User: The target is the AP complex subunit sigma from the CS clade: MIKFLLMVNKQGQTRLAKYFAEFLSTDERRALEGEVVRKCLSRTDKQCSFYEHRQYKIVYRRYASLFFMVGVDDDENELATLEFIHCFVEVLDKHFGQVCELDIMNEPEMVHYILDEMLLCGQIVDTNKTNILEPVQLLEQVQT

The starting design is an 81-residue minibinder: GEKEIPKRLEEFERELIEIRKDPKADKEDVKKVLIEAFAYYKKNKVSAENFGYLLYIVAAALLAKGVMNAEKFIYEVLANQ

Backbone model:
Amino acid sequence: MIKFLLMVNKQGQTRLAKYFAEFLSTDERRALEGEVVRKCLSRTDKQCSFYEHRQYKIVYRRYASLFFMVGVDDDENELATLEFIHCFVEVLDKHFGQVCELDIMNEPEMVHYILDEMLLCGQIVDTNKTNILEPVQLLEQVQT
Amino acid sequence: GEKEIPKRLEEFERELIEIRKDPKADKEDVKKVLIEAFAYYKKNKVSAENFGYLLYIVAAALLAKGVMNAEKFIYEVLANQ
Repeated sequence: MIKFLLMVNKQGQTRLAKYFAEFLSTDERRALEGEVVRKCLSRTDKQCSFYEHRQYKIVYRRYASLFFMVGVDDDENELATLEFIHCFVEVLDKHFGQVCELDIMNEPEMVHYILDEMLLCGQIVDTNKTNILEPVQLLEQVQT
Repeated sequence: GEKEIPKRLEEFERELIEIRKDPKADKEDVKKVLIEAFAYYKKNKVSAENFGYLLYIVAAALLAKGVMNAEKFIYEVLANQ
């Protein structure tokens, strides 16, 4: 499961931070973000795009002037998370036309909307609305 | 056991990526892949996590094709099978 996503510039300034079912205080978030940002920015192009930090796997990718840094749990696949970042960037590019830091700062609500919509769709199987997906299989077996 | 993504799901991923990049493709092309993927999920007991991941890619394709309420689109398609 994706636990948080950060969009950060080359100077380490956070332009967007989003947490998913993570109950961290403001101080805990600040500390975590500082650690993750410093470590991601210190790594070279020769190093792997993911590493372990606290209870998270950190998956990150640079795109133009922005870094995308995603924290996931042990159940999440790192390569799948890299593909998620790629998909998200392509949607932002389609919407903004070569997305840049200024677009994120000027229209953060649209960036949040796109991110929420993608993640909400990925959770359809796991929500109360899974009745469409799960009960259909069960009913077919029982009714015959 | 190995944590493998079924090869068929990887094929659906590639199809969705190609649709997203193809300016001639639209939401109906996404719909076709979604229907096939759902039939595969039901028949083959694909994990909820792997199908949920594929739905991220479906959502990205729909958003790129101008469907801003991708969740509603997916529910309506799947409800009608």

Where does it sit on the target?

Advisor: All structures and outcomes here come from computation, not experiment. The binder's third helix lies across a largely helical, nonpolar target surface that includes Phe84, Val91, Met118 and Cys121. The following loop and fourth helix meet target Tyr113, Glu117 and Ile124. The first helix reaches target Glu90, and the second reaches Leu133.

User: The first step is I57N. Binder Ile57, in the third helix, only grazes target Cys87. Does predicted binding go down?

Advisor: Yes, it goes down sharply. The variant has no reliable pose, and such a faint original contact does not explain why. The start remains the running best.

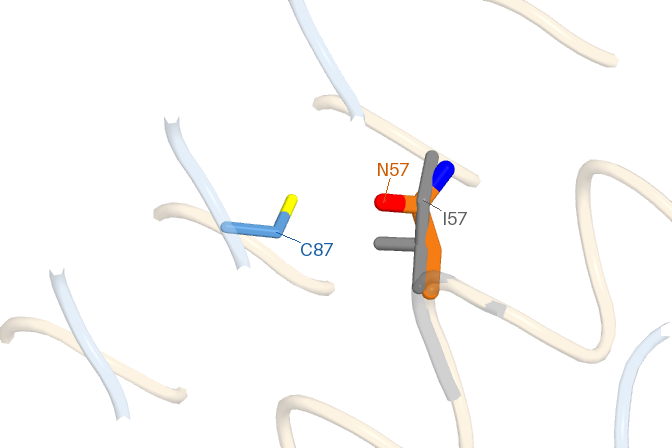
I57N is overlaid on the earlier pose near target Cys87, with the old side chain gray, the new one orange and target residues blue. Each close-up shows one of several predicted models, with close polar atoms joined by dashes; the description keeps to bonds found in a majority of the models.

User: Binder Ala64, in the same helix, just brushes target Lys94. Does A64I help or hurt?

Advisor: It is predicted to help greatly, and this becomes the running best. Ile64 rests against target Glu90, Val91 and Lys94, although binder Leu63 loses contact with target Glu117. The larger side chain probably covers the valine and the carbon stems of the two charged residues, which alanine can hardly reach.

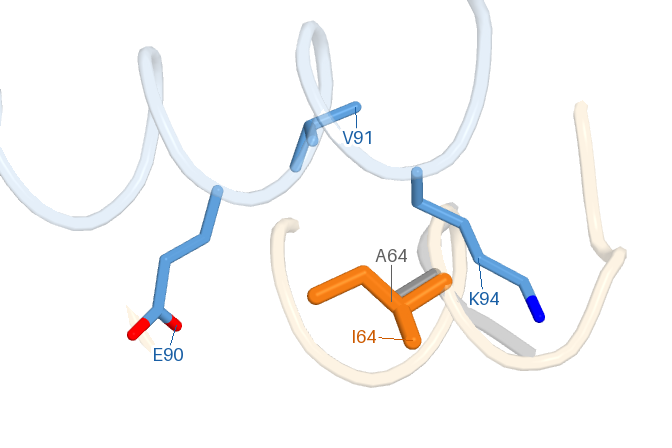
A64I is shown with target Glu90, Val91 and Lys94.

User: Binder Asn69, in the loop, lightly touches target Tyr113 and Glu117. Does N69L cost any binding?

Advisor: Yes, much of the predicted binding is lost, and no dependable pose emerges. Asparagine often stabilizes turns and helix starts, so leucine may unsettle the neighboring backbone that hydrogen-bonds to the target.

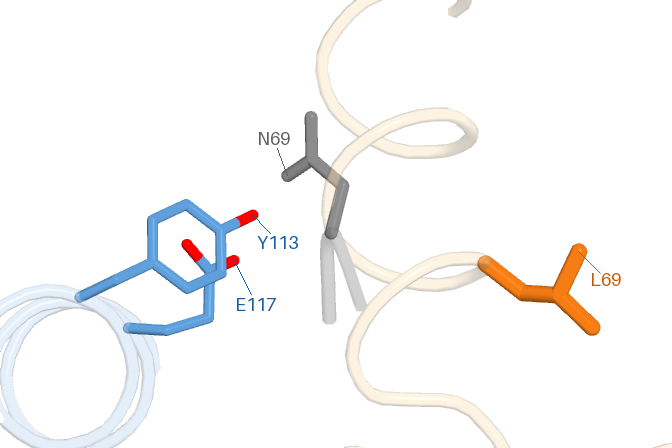
N69L is overlaid on the earlier pose beside target Tyr113 and Glu117.

User: In that loop, binder Met68 lies against target Tyr113 and makes a backbone hydrogen bond to it. Would one expect M68K to bind less well than the running best?

Advisor: Yes, weaker binding is expected. Lys68 keeps the hydrogen bond but loses the packing, while binder Tyr75 gains contact with target Ile132. Uncharged methionine seems the better partner for this aromatic ring.

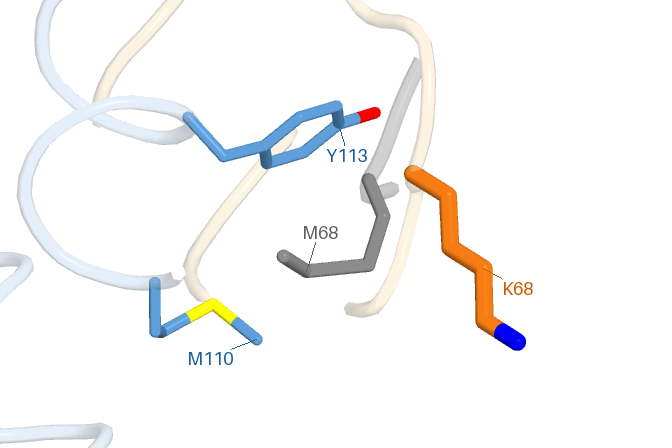
M68K is shown with target Met110 and Tyr113.

User: Binder Phe38, in the second helix, leans on target Leu133. What would you expect F38Y to do to binding?

Advisor: Probably weaken it a great deal. The variant cannot be placed with confidence. Tyrosine adds only a hydroxyl, which may lack room or a hydrogen-bond partner on this nonpolar patch.

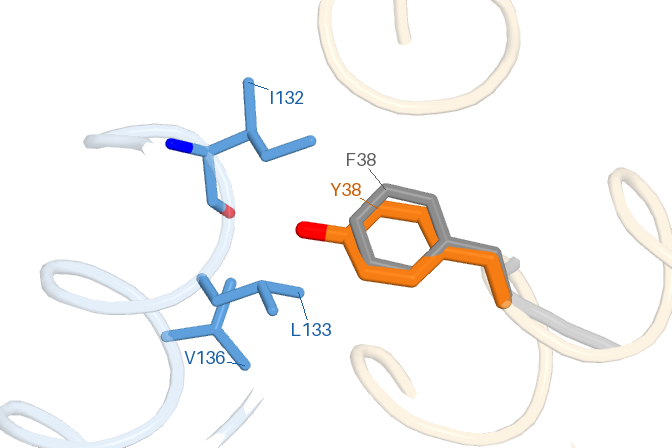
F38Y is overlaid on the earlier pose near target Ile132, Leu133 and Val136.

User: Binder Ile64 covers target Glu90, Val91 and Lys94. After I64Y, does binding go down?

Advisor: Yes, predicted binding falls steeply, leaving no trustworthy pose. A spot that favors isoleucine over alanine may still be too small for an aromatic ring.

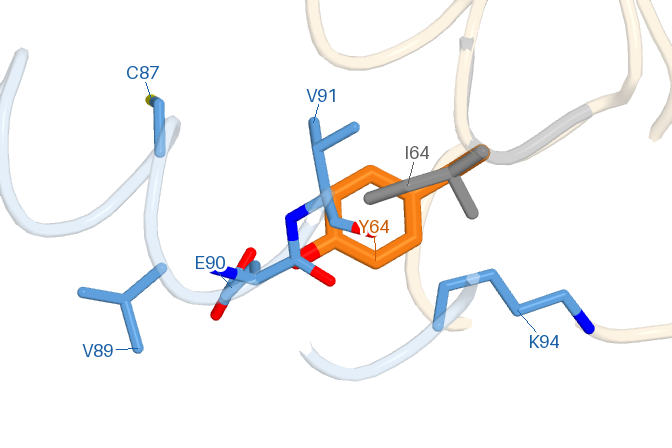
I64Y is overlaid on the earlier pose beside target Glu90, Val91 and Lys94.

User: Binder Ala60, in the third helix, sits against target Cys87. Does A60W help or hurt?

Advisor: It hurts badly in the prediction, with no clear bound arrangement. The helix runs close to the target here, so tryptophan's bulk likely holds the surfaces apart.

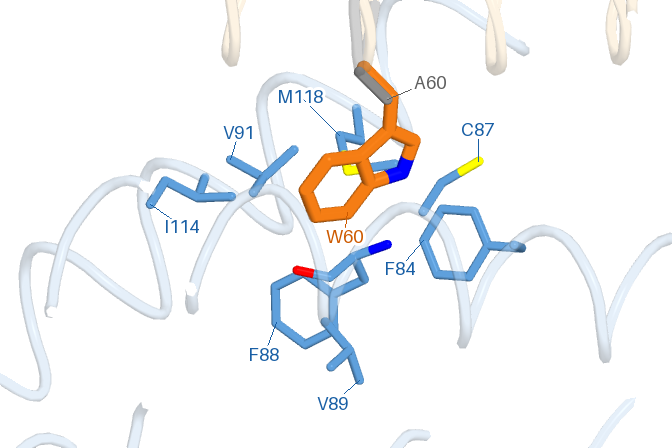
A60W is overlaid on the earlier pose among target Phe84, Cys87, Val91 and Met118.

User: Binder Glu71, in the fourth helix, contacts target Leu120 and Ile124 and forms a salt bridge with Lys129. It also makes a backbone hydrogen bond to target Glu117, whose like charge is close. Does E71I cost anything?

Advisor: Yes, the computed loss of binding is large, and the pose becomes uncertain. Any relief from charge repulsion is apparently outweighed, perhaps because branched, nonpolar isoleucine lacks glutamate's reach and polar tip.

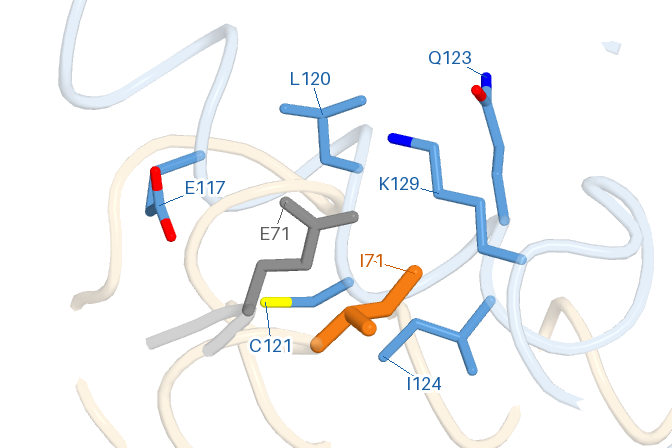
E71I is overlaid on the earlier pose near target Glu117, Leu120, Ile124 and Lys129.

User: Binder Tyr41, in the second helix, skims target Leu133. Would one anticipate weaker binding from Y41L?

Advisor: No, comparable binding is predicted. Leu41 settles against target Leu133, and binder Phe38 gains contact with target Ile132. The added packing brings no clear benefit, so the running best keeps Tyr41.

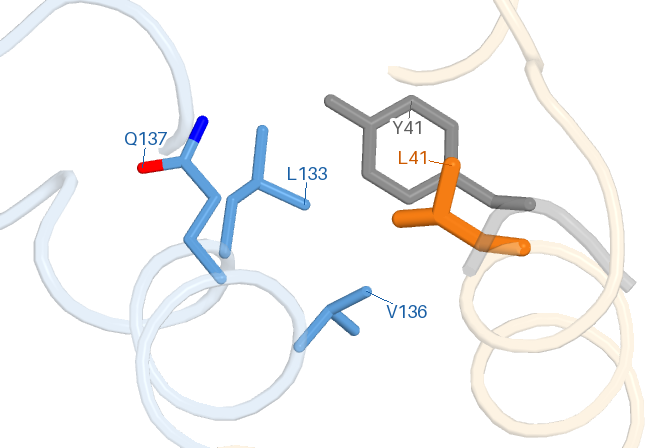
Y41L is shown with target Leu133, Val136 and Gln137.

User: Binder Ala70 opens the fourth helix and makes a backbone hydrogen bond to target Glu117. What should A70E do to binding, if anything?

Advisor: It is expected to weaken it severely. No convincing pose is found. A new negative charge beside target Glu117 probably repels the very residue this backbone holds.

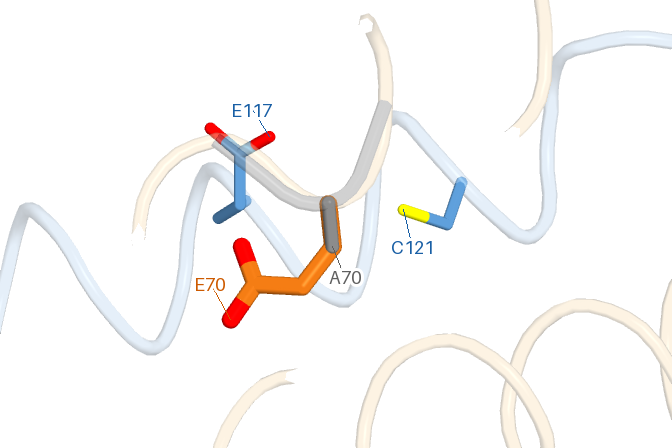
A70E is overlaid on the earlier pose beside target Glu117 and Cys121.

User: Binder Gly52, in the third helix, scarcely meets target Gly122. Does binding drop after G52Y?

Advisor: Yes, predicted binding drops. Tyr52 hydrogen-bonds to target Glu76 and lies against Gly122 and Val125. Binder Ile57 and Glu71 gain contacts too, but binder Tyr56 loses target Leu119. Fitting the ring in may disturb existing packing, so extra contacts need not mean a better fit.

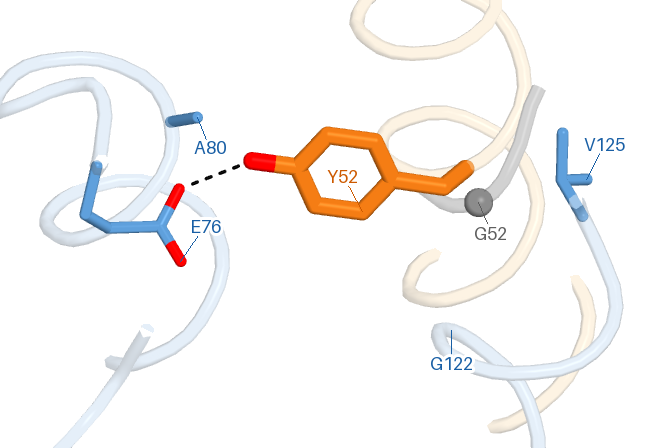
G52Y is shown with target Glu76, Ala80, Gly122 and Val125.

User: Binder Arg20, in the first helix, forms a salt bridge with target Glu90. Does R20V help or hurt?

Advisor: It is predicted to hurt greatly, and the binder has no settled placement. Short, neutral valine cannot replace the charge pair, which likely anchors this helix.

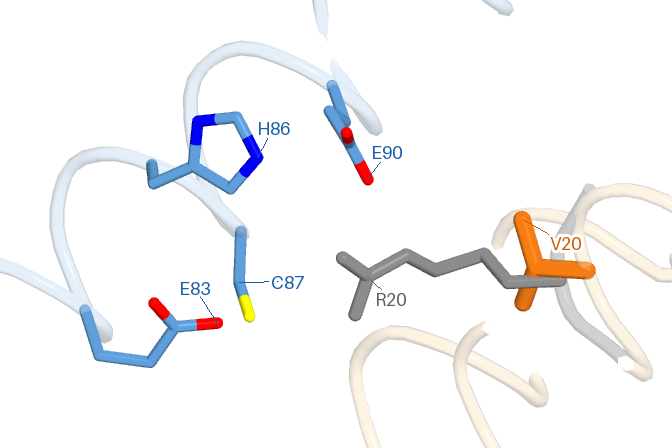
R20V is overlaid on the earlier pose near target His86, Cys87 and Glu90.

User: Binder Tyr75, in the fourth helix, currently rests on target Thr130. Does Y75V cost any binding?

Advisor: No, it gains predicted binding, and the edit joins A64I in the running best. Val75 nestles against target Ile124 instead. A compact nonpolar side chain seems to suit that surface better than a long aromatic one.

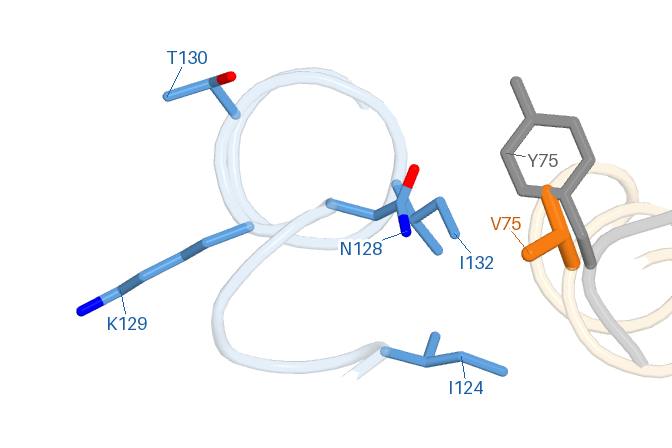
Y75V is shown with target Ile124, Thr130 and Ile132.

User: Binder Ile64 still contacts target Glu90, Val91 and Lys94. Would one expect I64P to bind less well?

Advisor: Yes, far weaker binding is expected, without a reliable pose. Proline lacks the backbone hydrogen that a helix uses for bonding, so it probably distorts the third helix while also giving up isoleucine's packing.

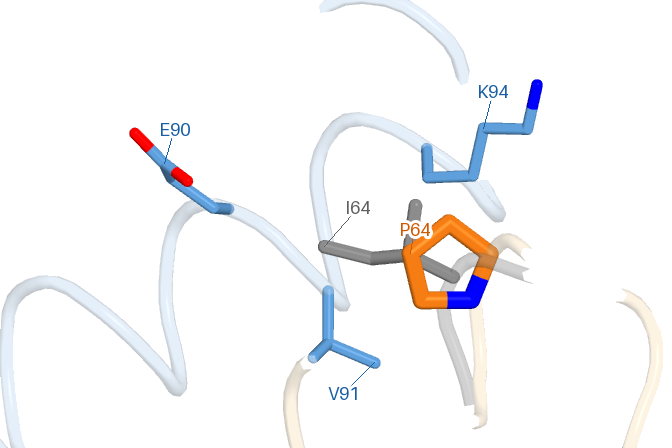
I64P is overlaid on the earlier pose beside target Glu90, Val91 and Lys94.

User: Binder Ala59, in the third helix, tucks against target Met118 and Cys121. What would you expect from A59D?

Advisor: Much weaker binding is predicted, and the pose is unresolved. Aspartate would bury a charge against nonpolar side chains near negative target Glu117, and both features are likely unfavorable.

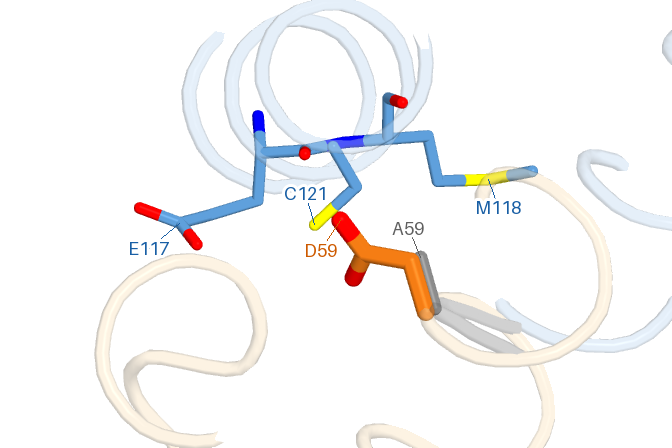
A59D is overlaid on the earlier pose near target Glu117, Met118 and Cys121.

User: Binder Ile17, in the first helix, has no consistent target contact. After I17W, does binding go down?

Advisor: Yes, modelled binding goes far down. Trp17 only grazes target Glu90, and the binder shifts. Binder Ala48, Leu55 and Tyr56 lose their respective contacts with target Val125, Cys121 and Met118. Bulk outside the interface can apparently dislodge its center.

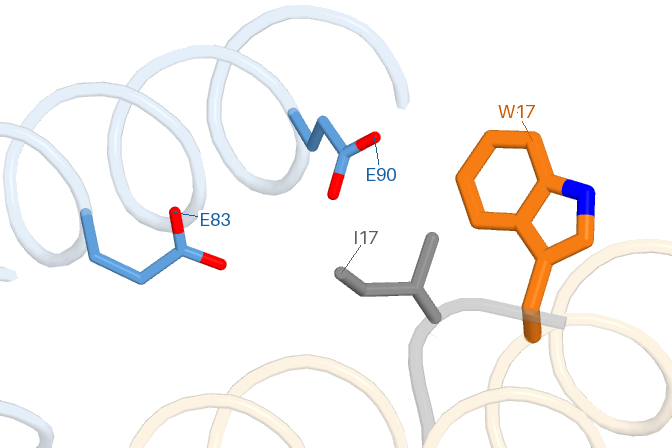
I17W is shown with target Glu83 and Glu90.

User: Binder Glu71 now lies against target Leu120 and Ile124, with its backbone hydrogen bond to Glu117 intact. Does E71N help or hurt?

Advisor: It hurts predicted binding severely. Asn71 keeps the hydrogen bond and the Leu120 contact but loses Ile124, and binder Ala48 loses target Val125. Together with E71I, this suggests that glutamate's length matters, possibly along with its charge.

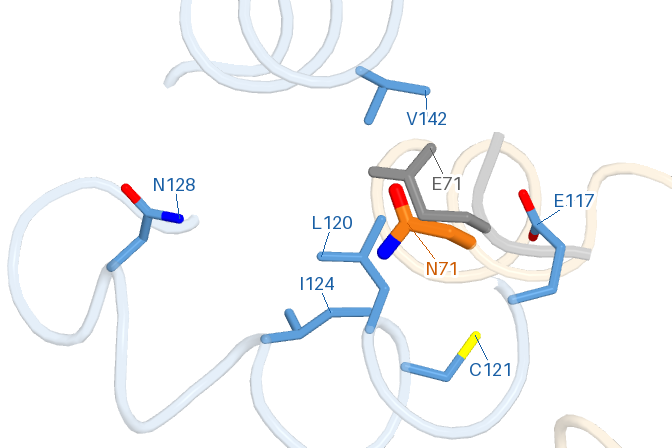
E71N is shown with target Glu117, Leu120 and Ile124.

User: Binder Ile57 still just brushes target Cys87. Does I57N cost anything when made on the present running best?

Advisor: No, it gains predicted binding and is carried forward. Asn57 lightly touches target Glu83 and Cys87, which hardly explains the gain. The same edit fares far worse on the starting design, so its effect appears to depend on A64I, Y75V or both.

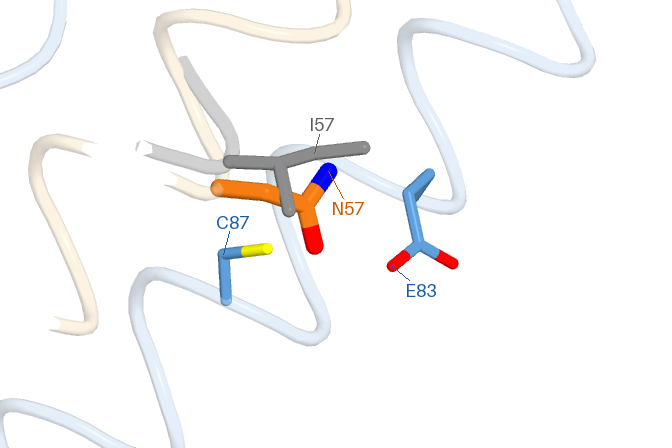
I57N is shown with target Glu83 and Cys87.

User: Which design is best overall?

Advisor: The one carrying I57N+A64I+Y75V. It is predicted to bind far better than the start, with a confidently modelled interface.

Its sequence is: GEKEIPKRLEEFERELIEIRKDPKADKEDVKKVLIEAFAYYKKNKVSAENFGYLLYNVAAALLIKGVMNAEKFIVEVLANQ

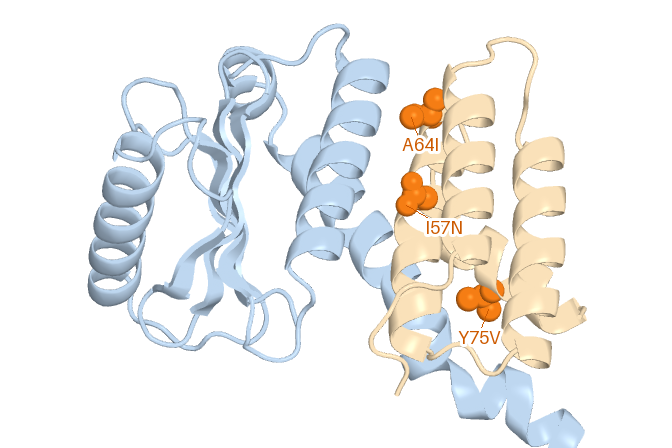
The whole final complex has the target in pale blue and the binder in pale orange, with the side chains changed by I57N+A64I+Y75V as orange spheres.

User: What does this target want from a binder?

Advisor: The predictions favor a close-fitting, mostly nonpolar face on the third helix. Binder Leu55, Tyr56 and Leu63 cover the target surface around Phe84, Val91, Met118 and Cys121, though no edit tests them directly. Among the residues tried, small ones do best at binder positions 52, 59 and 60, and medium-sized, nonpolar isoleucine at 64.

Around that core, they favor binder Phe38 near target Ile132, Met68 on target Tyr113 and compact Val75 on target Ile124. The preferred polar features are binder Arg20 paired with target Glu90, Asn69 in the loop, and Ala70 and the long Glu71 making backbone hydrogen bonds to target Glu117. Binder position 41 accepts tyrosine or leucine, while Asn57 is favored only in the design that already has Ile64 and Val75.

They disfavor large rings at binder positions 17, 52, 60 and 64, an added hydroxyl at 38, negative charge at 59 or 70, lysine at 68 and proline at 64.